User: A site on a NIPSNAP family protein from Dickeya combines methionines and aromatic rings, which are oily, with charged side chains and exposed strand backbone, which need water or polar partners. How can a minibinder of 83 residues satisfy both kinds of chemistry?

Target sequence: MMSVFQLRTYTLKTAAAASQYAEIWYRHIESLKLFHIATHGVFRPQENDRQVVALVSYADGVDIQATTLAYMSSDAFHADMAGFEMAMIENVEETQLVALPASPLQ

Starting binder: MDAPEVLREMLEISRRHRNSNILDFVFIVYDLAEGGPETEEELEEAAEDGRRKFREKYPPELAEELIEAFEKLVEEVREEIRS

Reply: The starting design relies mainly on its second helix. Binder L23, F27 and Y30 lie against a patch that includes target M72, M86 and V92, while the beginning of that helix hydrogen bonds to a target strand at V92 and E94. All structures and binding effects here are computed estimates, with no experimental test behind them.

User: What does E56K do in the binder's third helix?

Reply: Predicted affinity stays about the same. Neither glutamate nor lysine keeps a steady contact with the target, which probably explains why reversing the charge matters so little. E56 stays.

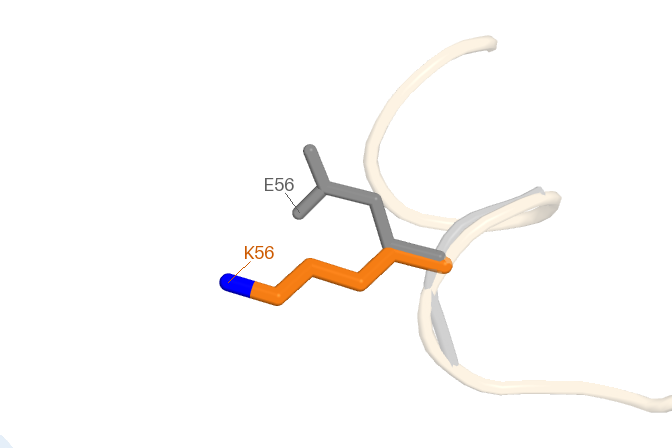
E56K is shown with the old side chain gray and the new one orange, while target residues, blue in close-ups, are too distant to appear. In every panel, a dashed line is a polar contact in that particular model; only those that persist from model to model count as bonds in the text.

User: And R15Y, in the first helix?

Reply: Computed binding is essentially level. Arginine forms a salt bridge with target D63, whereas tyrosine hydrogen bonds to it and rests against target D63 and Q65. One interaction seems to compensate for the other, and R15 is retained.

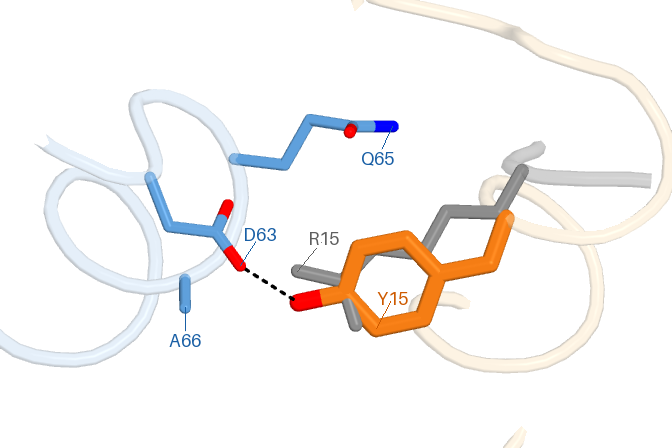
R15Y is shown with target D63, Q65 and A66.

User: What about S20N, in the loop after that helix?

Reply: The predicted effect is neutral. Both residues only graze target Q65, E94 and Q96. Elsewhere, binder N21 leaves target E94 and binder K53 approaches the likewise positive target K13, at no evident net cost. The mutation is set aside.

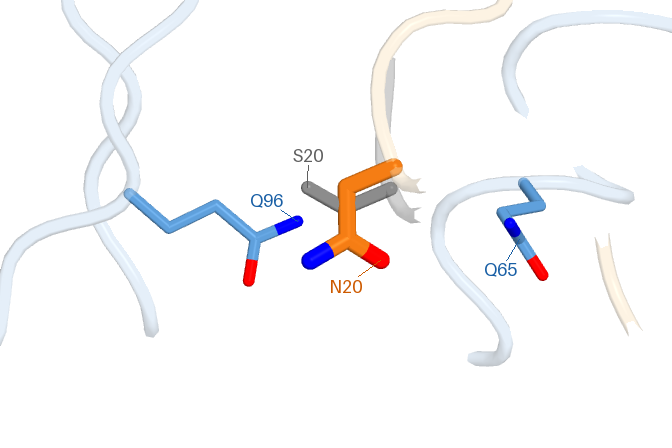
S20N appears beside target Q65 and Q96.

User: How does D31H fare in the second helix?

Reply: It leaves predicted affinity about where it is. Histidine sits against target A87 just as aspartate does. Binder E34 picks up a hydrogen bond to target H78, but the starting sequence remains the best design so far.

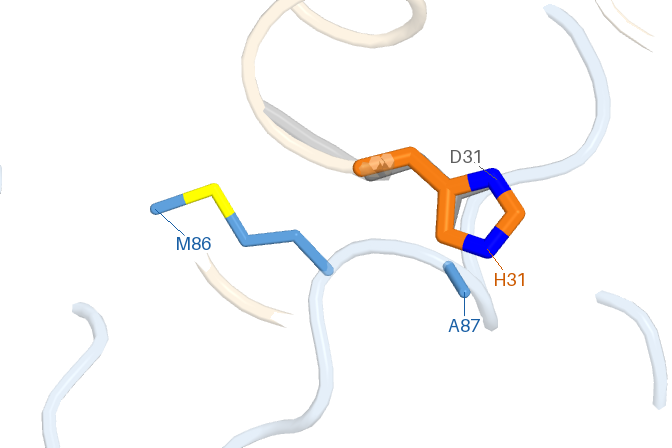
D31H is drawn with target M86 and A87.

User: What happens next door with Y30V?

Reply: Computed binding goes down sharply. Tyrosine reaches across to hydrogen bond with the backbone of target M72 and lies against target H78 and M86. Valine, short and without a hydroxyl, keeps only the M86 contact. Binder I22 and L23 also lose their backbone hydrogen bonds to target E94, and binder N21 its packing there, suggesting that the tyrosine helps seat the whole helix. Y30 stays.

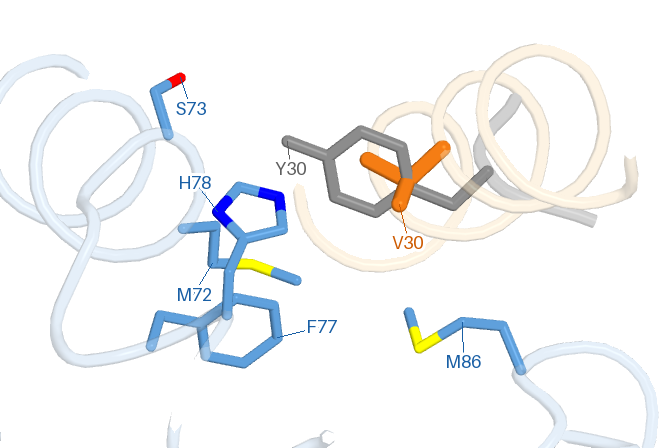
Y30V is shown among target M72, S73, F77, H78 and M86.

User: And F27M, a turn earlier?

Reply: Predicted affinity decreases. Phenylalanine fills a hydrophobic pocket lined by target Y10, M72, F77, M86, I89 and V92. Methionine holds on to only M86, I89 and V92 of that lining, and binder Y30 loses its hydrogen bond to target M72. A slender, flexible chain probably cannot fill the space as a broad ring does, so F27 remains.

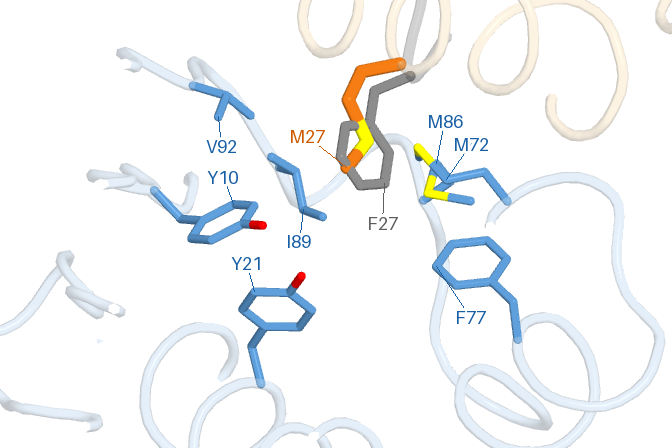
F27M appears with target residues including Y10, M72, F77, M86, I89 and V92.

User: What does F27L give at the same position?

Reply: The predicted effect is negative too. Of the target pocket, leucine touches just M72 and I89. New hydrogen bonds from binder Y30 to target S73 and binder E34 to target H78 do not make up the difference. Both replacements are hydrophobic, so size and shape appear to matter as well. Phenylalanine is kept.

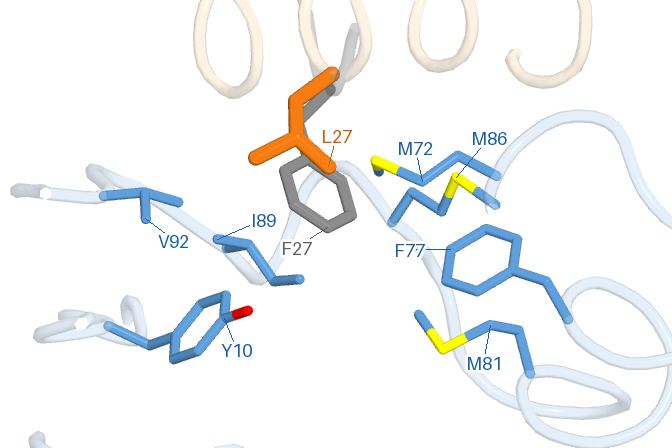
F27L is drawn with target Y10, M72, F77, M81, M86, I89 and V92.

User: How about N21Q, in the loop before the second helix?

Reply: Predicted affinity increases. Asparagine simply rests against target E94, while glutamine keeps that contact and hydrogen bonds to the E94 backbone. The extra methylene plausibly brings the amide within reach of the strand. Although binder L23 loses contact with target T68, this candidate becomes the best design so far.

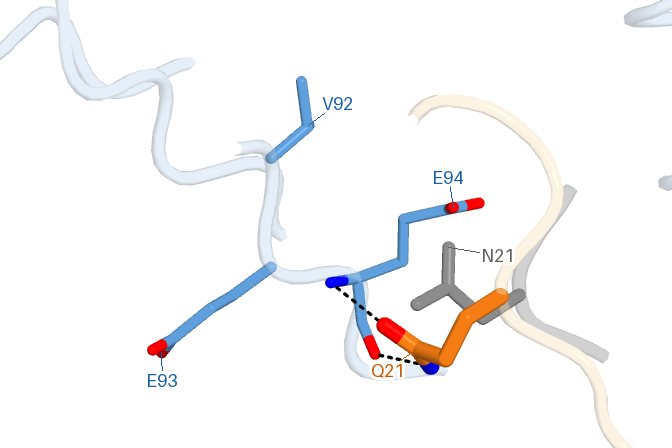
N21Q is shown beside target V92, E93 and E94.

User: With Q21 in place, what does E34I do in the second helix?

Reply: Computed binding hardly moves. In this background glutamate hydrogen bonds to target H78, while isoleucine only brushes target H78 and M86. That bond seems dispensable, perhaps because water competes for it. E34 stays.

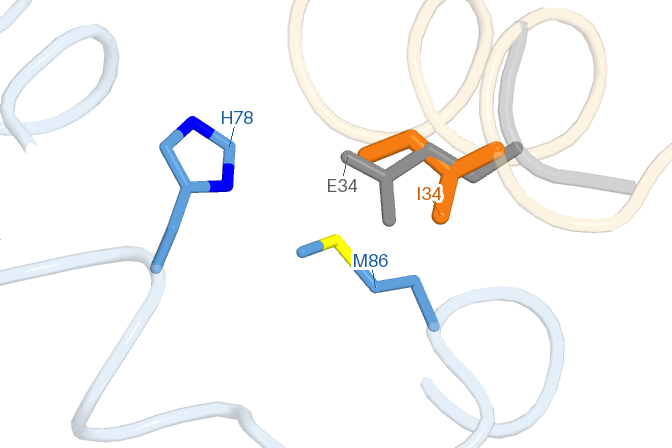
E34I appears with target H78 and M86.

User: And R15Y on this background?

Reply: Again the predicted effect is neutral. The salt bridge to target D63 gives way to a hydrogen bond and packing against target D63 and Q65, and binder L23 regains target T68. The mutation is not carried forward.

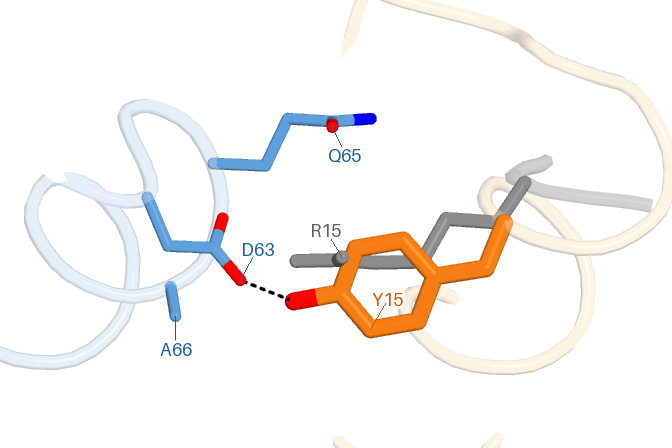
R15Y is drawn next to target D63, Q65 and A66.

User: What comes of D31G in the second helix?

Reply: Computed binding goes up. Aspartate leans on target A87, whereas glycine scarcely meets target M86 or A87. Other contacts shift: binder D49 forms a salt bridge with target K13, and binder D24 settles against target N91. Binder Y30 hydrogen bonds to target S73, giving up its bond to the target M72 backbone and its packing on M72 and F77.

Glycine usually costs helix stability, but removing the side chain may let the binder settle differently here. Histidine makes no difference at this position, which points to room more than to loss of charge. D31G joins N21Q in the best design so far.

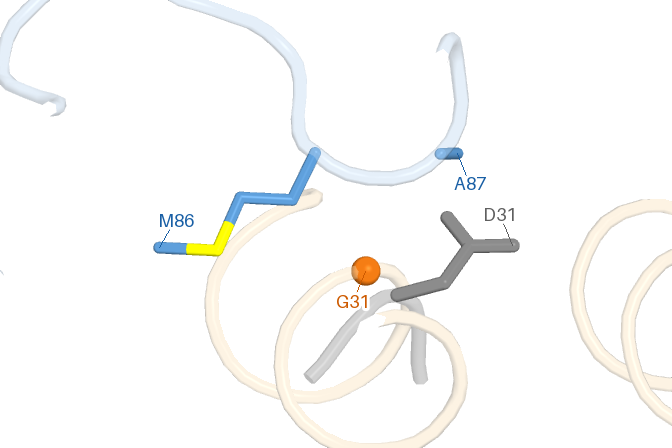
D31G is shown with target M86 and A87.

User: What about D2T, near the binder's N terminus?

Reply: There is no appreciable change in predicted affinity. This loop position has no lasting contact with the target as either residue, and D2 is retained.

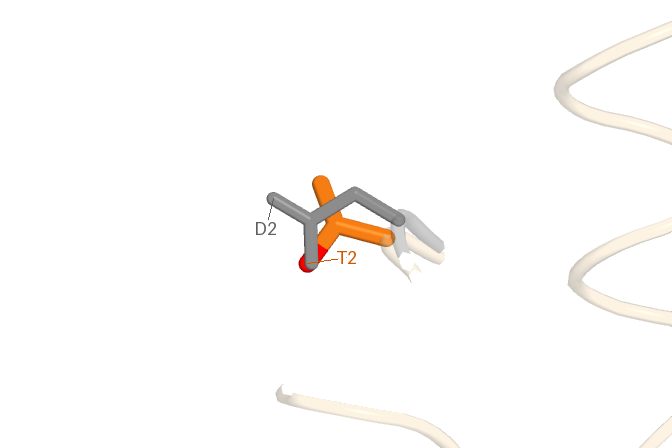
D2T is shown with no target residue near enough to draw.

User: And D24T, early in the second helix?

Reply: The predicted effect is positive. Aspartate lies against target N91 and V92 and hydrogen bonds to the V92 backbone. Threonine preserves that bond and replaces the packing with a hydrogen bond to target N91. Its hydroxyl can both donate and accept, and shedding a negative charge may suit a target strand bearing E90, E93 and E94. Binder Y30 also regains packing on target M72 and binder K57 gains it on target N91, while binder L11 leaves target L69. D24T is carried forward with N21Q+D31G.

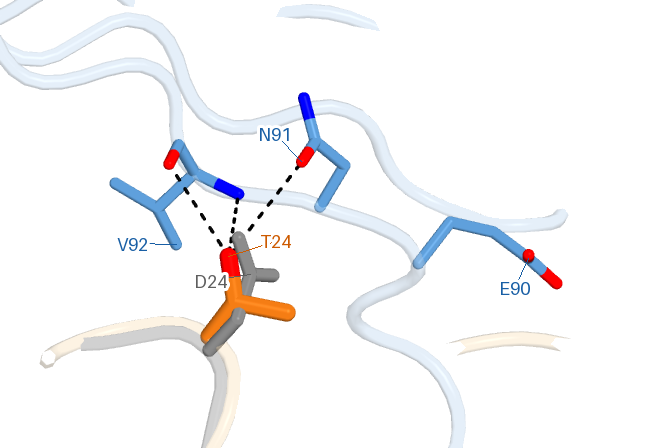
D24T appears beside target E90, N91 and V92.

User: How does I22K fare at the start of that helix?

Reply: Predicted affinity decreases. Lysine keeps isoleucine's contacts with target Q65 and T68 and its backbone hydrogen bond to target E94, and even adds a salt bridge to E94. The contacts alone do not explain the loss, though partly burying a charge may cost more than the bridge returns. I22 stays.

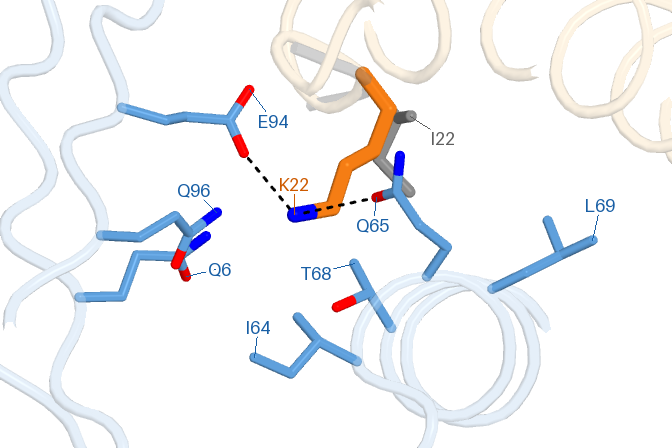
I22K is drawn with target residues including Q65, T68, L69 and E94.

User: What does T24N do?

Reply: Computed binding goes down a long way. Like threonine, asparagine hydrogen bonds to target N91 and the V92 backbone, so the local contacts do not account for it. Elsewhere, binder L23, Y30 and D49 lose their links to target T68, S73 and K13, respectively, while binder L11 regains target L69 and binder K57 bonds to the target E90 backbone. Asparagine may need a different helix placement to reach the same partners. T24 is kept.

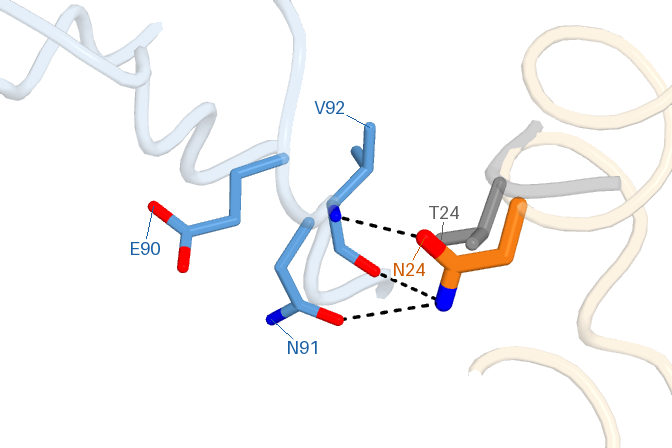
T24N is shown with target E90, N91 and V92.

User: And R15K, in the first helix?

Reply: Predicted affinity holds roughly steady. Lysine loses arginine's salt bridge and only skims target D63, while binder Y30 gains contact with target F77. As with tyrosine, the bridge appears inessential. R15 remains.

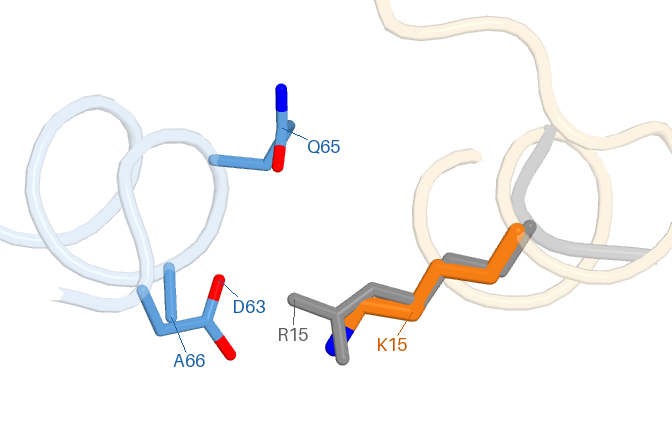
R15K appears with target D63, Q65 and A66.

User: Which candidate is best overall?

Reply: It is N21Q+D24T+D31G, with a confidently modeled interface and predicted binding far above that of the start.

Its sequence is: MDAPEVLREMLEISRRHRNSQILTFVFIVYGLAEGGPETEEELEEAAEDGRRKFREKYPPELAEELIEAFEKLVEEVREEIRS

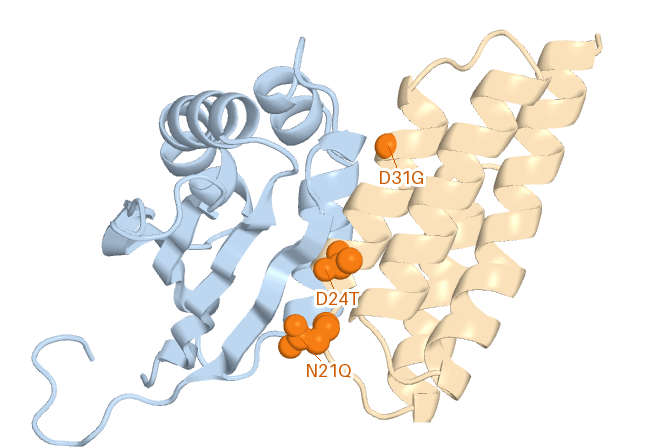
The final complex is shown with the target pale blue, the binder pale orange and the side chains that differ from the start as orange spheres.

User: What does this target want from a binder?

Reply: The predictions favor an aromatic core on the binder's second helix: phenylalanine at 27 to fill the hydrophobic pocket, and tyrosine at 30 for packing and hydrogen bonds around target M72 and S73. Binder I22 and L23 add nonpolar contact while their backbone bonds to target E94. Along the target strand, the preferred binder residues are glutamine at 21, apparently for its reach, and compact, neutral threonine at 24. Glycine is favored at 31, opposite target A87.

The models argue against methionine or leucine at binder position 27, valine at 30, lysine at 22 and asparagine at 24. Binder positions 2, 15, 20, 34 and 56 tolerate the mutations tried. Overall, predicted affinity seems to depend more on side chain fit in the core and along the strand than on simply adding a salt bridge or hydrogen bond.